# Minibinder variants against a Streptosporangium anti-sigma regulatory factor

The starting design was a 93-residue minibinder that lay along a β-sheet edge of its target, an anti-sigma regulatory factor (Ser/Thr protein kinase) from Streptosporangium. Every structure and binding outcome here is a prediction from a modeled interface, not a measurement.

Target sequence: MYEATIPARPEMVETVQNWARNLALAAHLNLADAVQQVAAALTEDAVRRNQPTATVTVQMTLWETGLRLEVRDPGENDQVESEGVAVVSRLARAFGTSKNRSGHLAWAEIGTEPDTH

Starting binder sequence: SNKRVRYRIRIRKINNRLYVDSDDGEPPLDDGRREYLTVELDGYRIFLDKKKNEAYERAKDGDILEIELDVEEDEDDFIRSARVASPVKIVDQ

Predicted structure:
Amino acid sequence: MYEATIPARPEMVETVQNWARNLALAAHLNLADAVQQVAAALTEDAVRRNQPTATVTVQMTLWETGLRLEVRDPGENDQVESEGVAVVSRLARAFGTSKNRSGHLAWAEIGTEPDTH
Amino acid sequence: SNKRVRYRIRIRKINNRLYVDSDDGEPPLDDGRREYLTVELDGYRIFLDKKKNEAYERAKDGDILEIELDVEEDEDDFIRSARVASPVKIVDQ
């Protein structure tokens, strides 16, 4: 598992997407473009939900045939619509969001065939 | 921690657009034109691939679907994952 922690600032999106792409290149060359786009989309939405002083945490887990991205933030402005869903829906085989009093989570899984069950 | 949960949702199916029925006065979660069914449950939202369950093709407008999910939560009670655990069922057929 790999983790990046960044402030909720728009310029940090490029840093996150490059970081995620580079990790994918090392393990899953064919997924790198999808990972870059999904990481950018999820991080942009997290930035829009928060003030620049908030912390966004991005986690990436890799396995033999795929990977998972998770983006966590405080969700300081929960009235901001998630604009990244259209991008994520084309590129991820599974994705979702969750929010509660502690904040907001968005997640996506890329590359793996779904379980046959 | 993992748990198995079961939900019943009413769907709309109009002009081959499948989406979850909304409460009175509220807009639906999506317009039914996407390749996924948007389901919102107790503070989380999941997007279910319409091609992954035969029941979506058989379902009719106004049907109630039973969806069984394996749900993974973290220490802060975020839903980290929700996966369809069994074939989706149409309750009244």
């Amino acid at each position: 598992m790999y983790e990046a922690t960044i402030p909720a600032r728009p310029e940090m999106v490029e840093t996150v997407q490059n970081w995620a792409r580079n990790l994918a290149l090392a393990a899953h060359l064919n997924l790198a473009d999808a990972v870059q786009q999904v990481a950018a989309a999820l991080t942009e939405d997290a930035v829009r939900r928060n003030q620049p002083t908030a912390t966004v945490t991005v986690q990436m887990t890799l396995w033999e045939t795929g990977l998972r991205l998770e983006v966590r933030d405080p969700g300081e402005n929960d009235q901001v619509e998630s604009e990244g869903v259209a991008v994520v829906s084309r590129l991820a085989r599974a994705f979702g969001t969750s929010k509660n009093r502690s904040g907001h989570l968005a997640w996506a899984e890329i590359g793996t065939e779904p379980d046959t069950h | 921690s993992n748990k198995r949960v079961r939900y019943r949702i009413r769907i709309r199916k109009i002009n081959n657009r499948l989406y979850v029925d909304s409460d009175d006065g509220e807009p639906p979660l999506d317009d039914g034109r996407r390749e996924y069914l948007t389901v919102e449950l107790d503070g989380y939202r999941i997007f279910l691939d319409k091609k992954k369950n035969e029941a979506y093709e058989r379902a009719k407008d106004g049907d109630i679907l039973e969806i069984e999910l394996d749900v993974e939560e973290d220490e802060d009670d975020f839903i980290r994952s929700a996966r369809v655990a069994s074939p989706v069922k149409i309750v009244d057929q």

Binder strand 4 and the loop before it paired with the target's edge strand, with backbone hydrogen bonds from Arg45 to target Thr97 and from Gly43 to target Lys99. On one side, binder Tyr36 and Phe47 rested against the target helix carrying Val85. On the other, a binder loop laid Phe78 across the target's turn around Asn100. Salt bridges joined binder Asp74, Arg80 and Arg83 to target Arg72, Glu70 and Glu109, respectively.

Each variant added one mutation to the best design so far, called the incumbent, and was compared with it.

## 1. R45V

Binder Arg45, in strand 4, shared a backbone hydrogen bond with target Thr97. When R45V was assessed, the variant was predicted to underperform the incumbent. It could not be placed reliably on the target. Valine suits strands and can make the same backbone bond, so the original contact did not explain the loss.

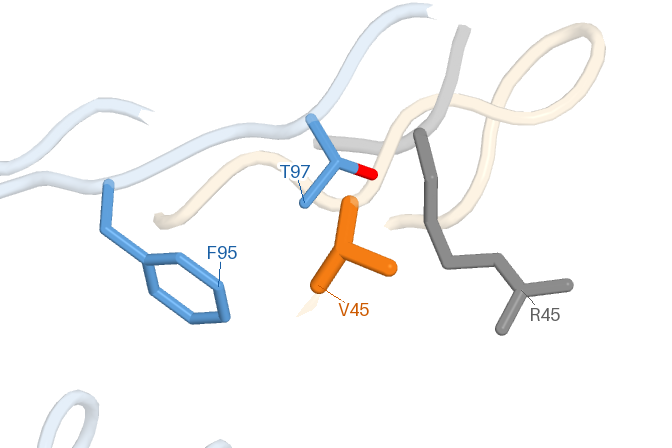
R45V near target Phe95 and Thr97, with the old side chain in gray, the new one in orange and target residues in blue. Each close-up shows one of several predicted models, with close polar atoms joined by dashes; the discussion ignores those that don't recur across predictions.

## 2. I79K

Binder Ile79, a loop residue, made a backbone hydrogen bond to target Ser98. Introducing I79K lowered predicted binding and left the binding mode uncertain. The hydrophobic isoleucine may have steadied the loop in a way that a flexible, charged lysine could not.

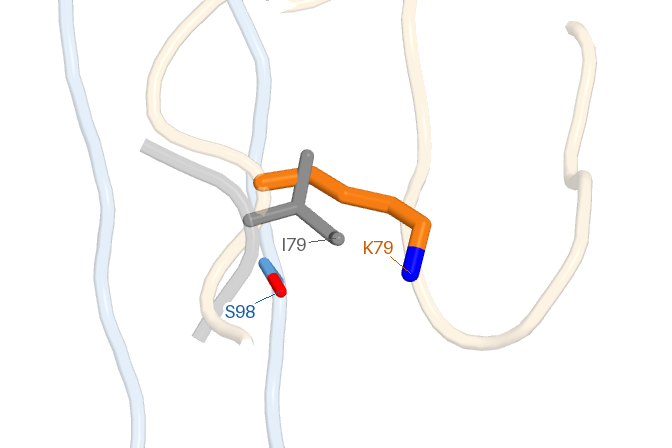
I79K beside target Ser98.

## 3. Y44N

Binder Tyr44, in strand 4, lay against target Ser98. Modeling suggested that with Y44N the binder lost affinity. No dependable complex emerged, so the contacts could not show whether removing the ring or adding asparagine was responsible.

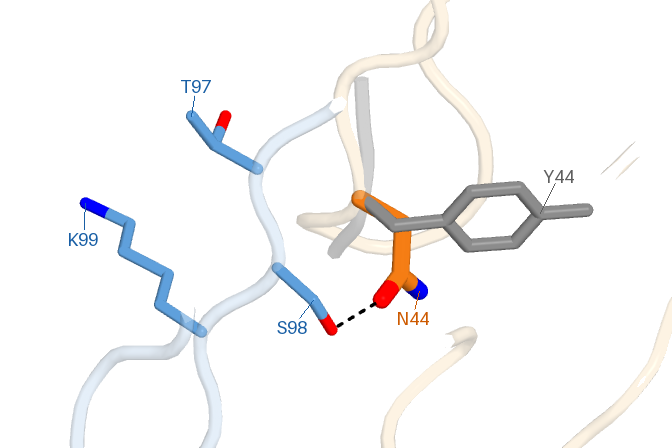
Y44N alongside target Thr97, Ser98 and Lys99.

## 4. F47M

Binder Phe47, in strand 4, nestled between Val85 on the target's helix and Phe95 and Gly96 on its edge strand. The predicted effect of F47M on binding was negative, and the starting design remained the incumbent. The variant had no well-defined placement. Methionine is also hydrophobic, so this spot probably favored the flat, rigid shape of a ring.

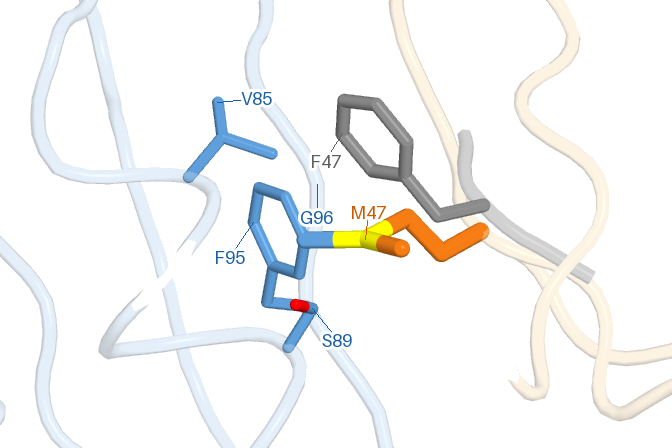
F47M among target Val85, Ser89, Phe95 and Gly96.

## 5. R83K

Binder Arg83, in strand 6, formed a salt bridge with target Glu109 but sat near the like charge of target Arg93. With R83K, the variant was predicted to outperform the incumbent, and it took its place.

Lysine kept the bridge and also reached target Glu113, although Arg93 stayed close and binder Asp77 lost its backbone hydrogen bond to target Asn100. The more compact charged group may have fitted better between the glutamates.

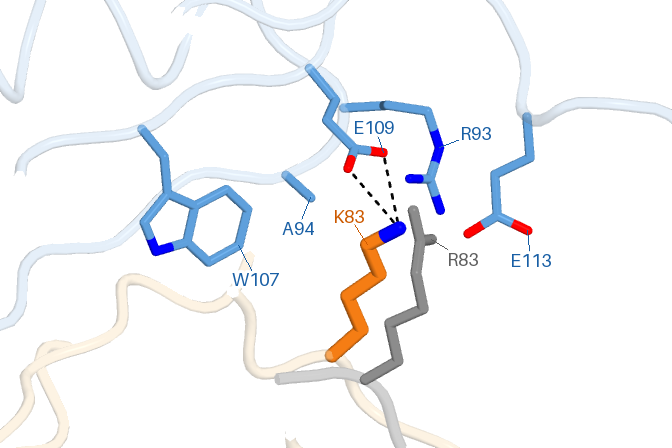
R83K with target Arg93, Ala94, Trp107, Glu109 and Glu113.

## 6. D77G

In the new incumbent, binder loop residue Asp77 only grazed target Asn100. Introducing D77G raised predicted binding, and the mutation was carried forward with R83K. Gly77 restored the backbone hydrogen bond to Asn100. Glycine allows backbone angles that other residues resist, which may have let the loop settle against the target's turn.

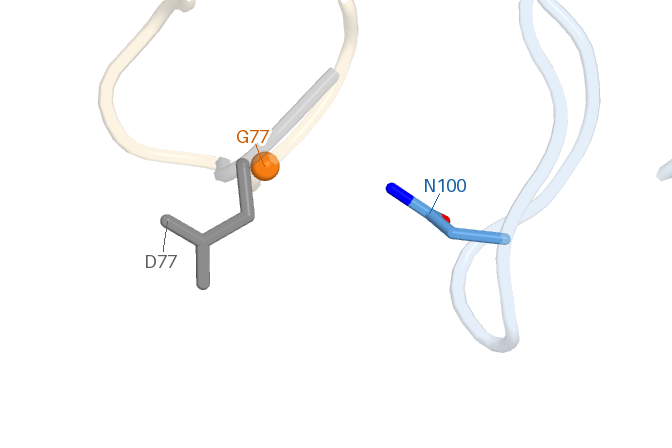
D77G next to target Asn100.

## 7. N53Y

Binder Asn53 sat in a loop without lasting contact with the target. Modeling suggested that N53Y cost the binder affinity, and it was dropped. The tyrosine did not engage the target either, while binder Tyr36 lost contact with target Ser89. Any effect was probably indirect, perhaps a small shift in how the binder sat.

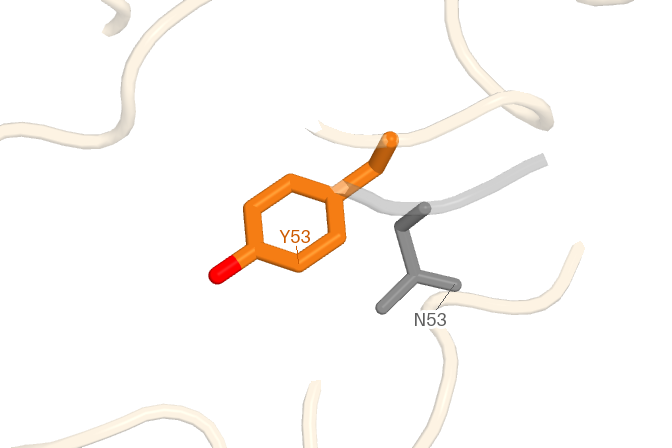
N53Y, with no target residue near enough to be drawn.

## 8. D49K

Binder Asp49, in strand 4, had no consistent partner on the target. The computed effect of D49K on binding was positive, and it joined R83K and D77G in the incumbent.

Lys49 formed a hydrogen bond to the backbone of target Ala92, in the loop between the helix and the edge strand. Lysine reaches farther than aspartate and can donate a hydrogen bond to a carbonyl, which likely explained the gain.

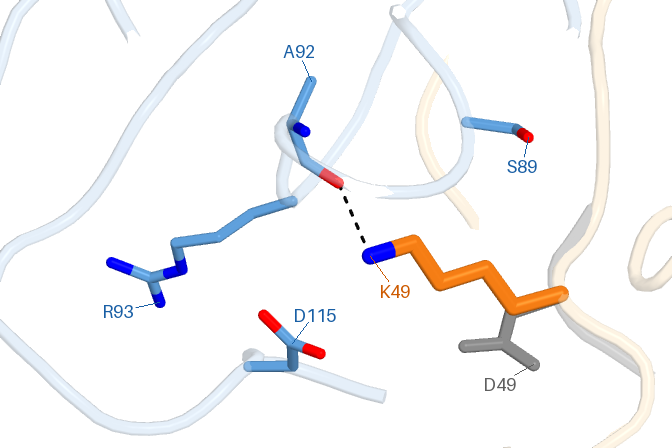
D49K with target Ser89, Ala92, Arg93 and Asp115.

## 9. A82I

Binder Ala82, in strand 6, made only glancing contact with target Trp107. On assessment, A82I was predicted to underperform the incumbent by a wide margin. No reliable bound arrangement was found. The branched isoleucine may have been too bulky, crowding either the interface or the binder's own fold.

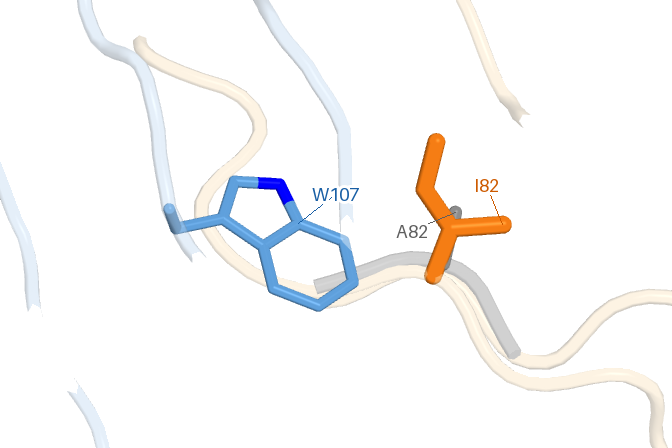
A82I near target Trp107.

## 10. F78R

Binder Phe78 spread from its loop across the target's turn, touching Ser98 through Asn100 and Ser102 through Leu105. Introducing F78R sharply lowered predicted binding.

Arginine still met target Asn100, Ser102 and Leu105 but brought a positive charge close to target Arg72. Binder Asp76 gained contact with Ser102, while the Gly77 hydrogen bond and the Lys83 salt bridge to the target disappeared. Poorer coverage of the turn and charge repulsion probably both contributed.

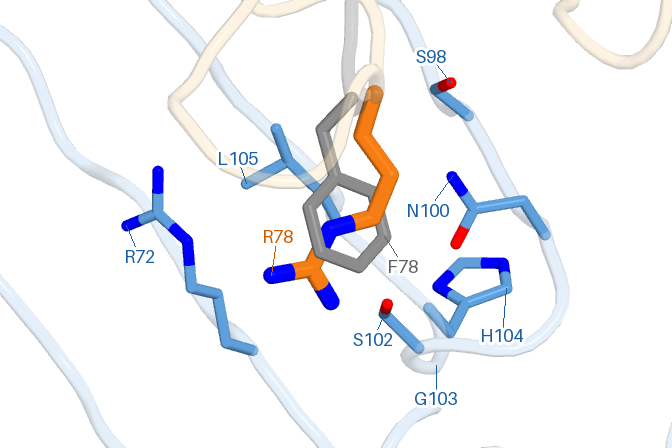
F78R among target Arg72, Ser98, Asn100 and Ser102 through Leu105.

## 11. Y36L

Binder Tyr36, in strand 3, leaned on Val85 and Ser89 of the target's helix. Modeling suggested a large loss of affinity upon Y36L, and the binder's position became uncertain. Leucine is shorter and lacks both ring and hydroxyl, so it may have failed to span the gap to the helix.

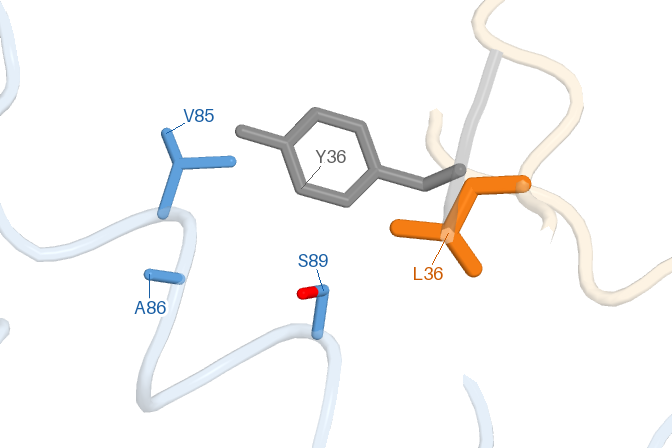
Y36L facing target Val85, Ala86 and Ser89.

## 12. A85N

Binder Ala85, in a loop, brushed the target's terminal His117. The predicted effect of A85N on binding was neutral, and the incumbent stayed. Asparagine made the same faint contact, suggesting a peripheral position with room for a small polar group.

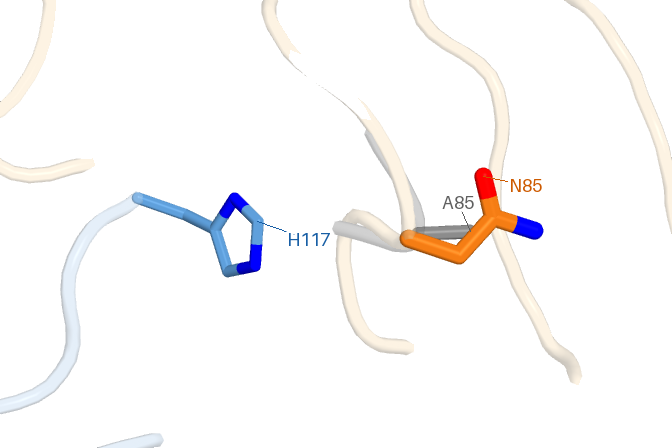
A85N near target His117.

## 13. Y44G

Binder Tyr44 still rested on target Ser98, and Y44G removed its side chain entirely. The variant was predicted to perform like the incumbent and was not adopted.

Gly44 only skimmed target Thr97 and Ser98, and binder Gly77 lost its bond to target Asn100. However, binder Tyr36 gained contact with target Ala86, and binder Gly43 and Phe47 gained backbone hydrogen bonds to target Ser98 and Phe95, respectively. Closer strand pairing may have offset the losses. The ring was therefore dispensable here, and Y44N, made on an earlier incumbent, perhaps allowed no such adjustment.

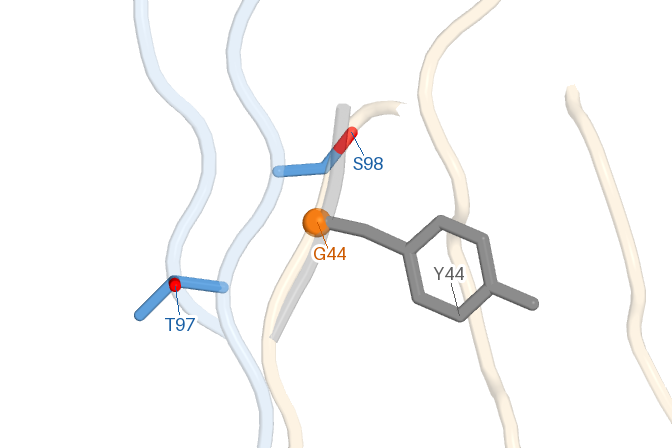
Y44G alongside target Thr97 and Ser98.

## 14. K83Y

In the incumbent, binder Lys83 held a salt bridge with target Glu109. Introducing K83Y greatly reduced predicted binding.

Tyrosine lay against target Ala94 and Glu109 and hydrogen-bonded to the latter. Binder Ser81 also settled onto target Trp107, while binder Gly77 lost its bond to target Asn100. The added neutral contacts apparently could not replace the charge pairing that both lysine and arginine had offered.

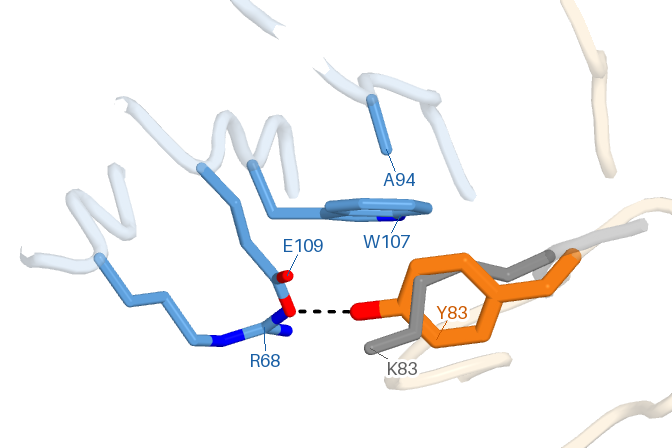
K83Y with target Arg68, Ala94, Trp107 and Glu109.

## 15. S86L

Binder Ser86, in a loop, had marginal contact with target His117. Modeling suggested that the binder retained its affinity upon S86L, and the incumbent was unchanged. Leucine found no stable partner on the target, so its extra hydrophobic surface probably went unused.

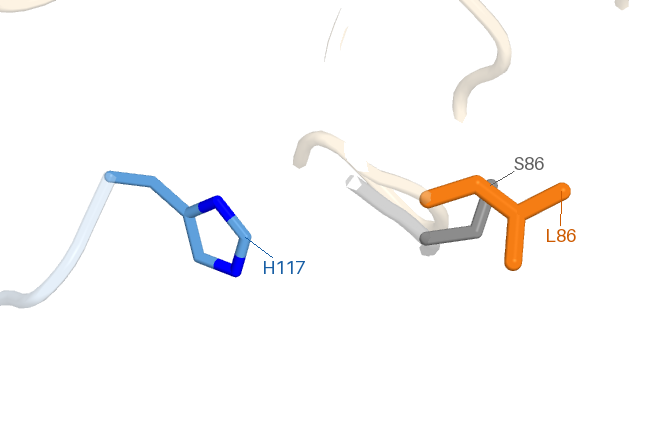
S86L near target His117.

## 16. S81W

Binder Ser81, in strand 6, lightly touched target Arg68, Trp107 and Glu109. The computed effect of S81W on binding was strongly negative.

Despite its size, tryptophan engaged those residues no more closely. Binder Lys83 lost its salt bridge to Glu109, and binder Tyr36 traded target Val85 for contact with Phe95 and a hydrogen bond to the Ser89 backbone. The large ring may have nudged the binder out of position.

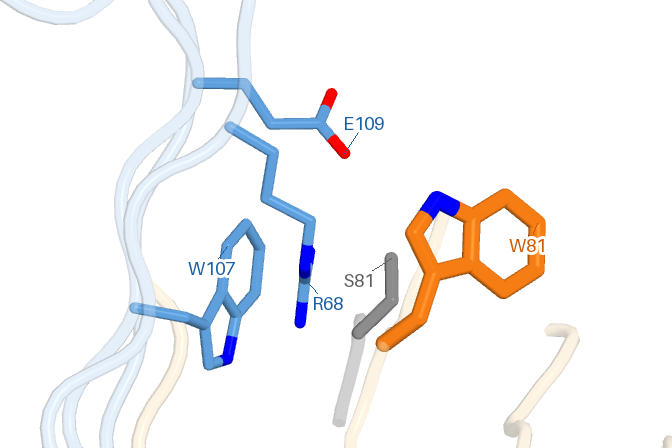
S81W facing target Arg68, Trp107 and Glu109.

## The final design

The best design was variant 8, which carried R83K, D77G and D49K and was predicted to bind far better than the start.

Final binder sequence: SNKRVRYRIRIRKINNRLYVDSDDGEPPLDDGRREYLTVELDGYRIFLKKKKNEAYERAKDGDILEIELDVEEDEDGFIRSAKVASPVKIVDQ

Its complex was modeled with confidence and kept the original strand pairing. Binder Lys52 also lay against target Asp115 and His117, and binder Val84 against His117.

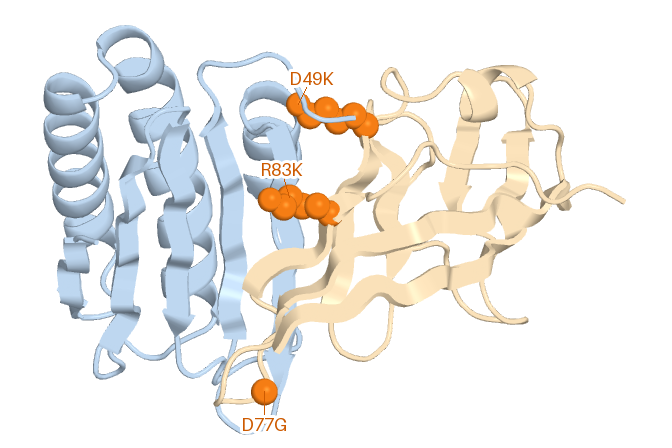
The whole final complex, with the target in pale blue, the binder in pale orange and side chains that differ from the start as orange spheres.

## What this target wants from a binder

The predictions favored a binder that paired its backbone with target Thr97 and Lys99 and flanked that pairing with aromatic rings: Tyr36 and Phe47 toward the target's helix, and Phe78 across its turn. They also favored lysine at binder position 83 for target Glu109, lysine at 49 to reach the backbone of target Ala92, and glycine at 77 in the contacting loop.

On the binder, the predictions argued against bulk at Ser81 and Ala82, positive charge at 78 or 79, valine in place of Arg45 and tyrosine in place of Asn53. Position 44 tolerated glycine, though asparagine had fared worse, and the changes tried at 85 and 86 made little difference. The salt bridge from binder position 83 to target Glu109 looked especially worth keeping, since each variant seen to lose it was predicted to bind far more weakly.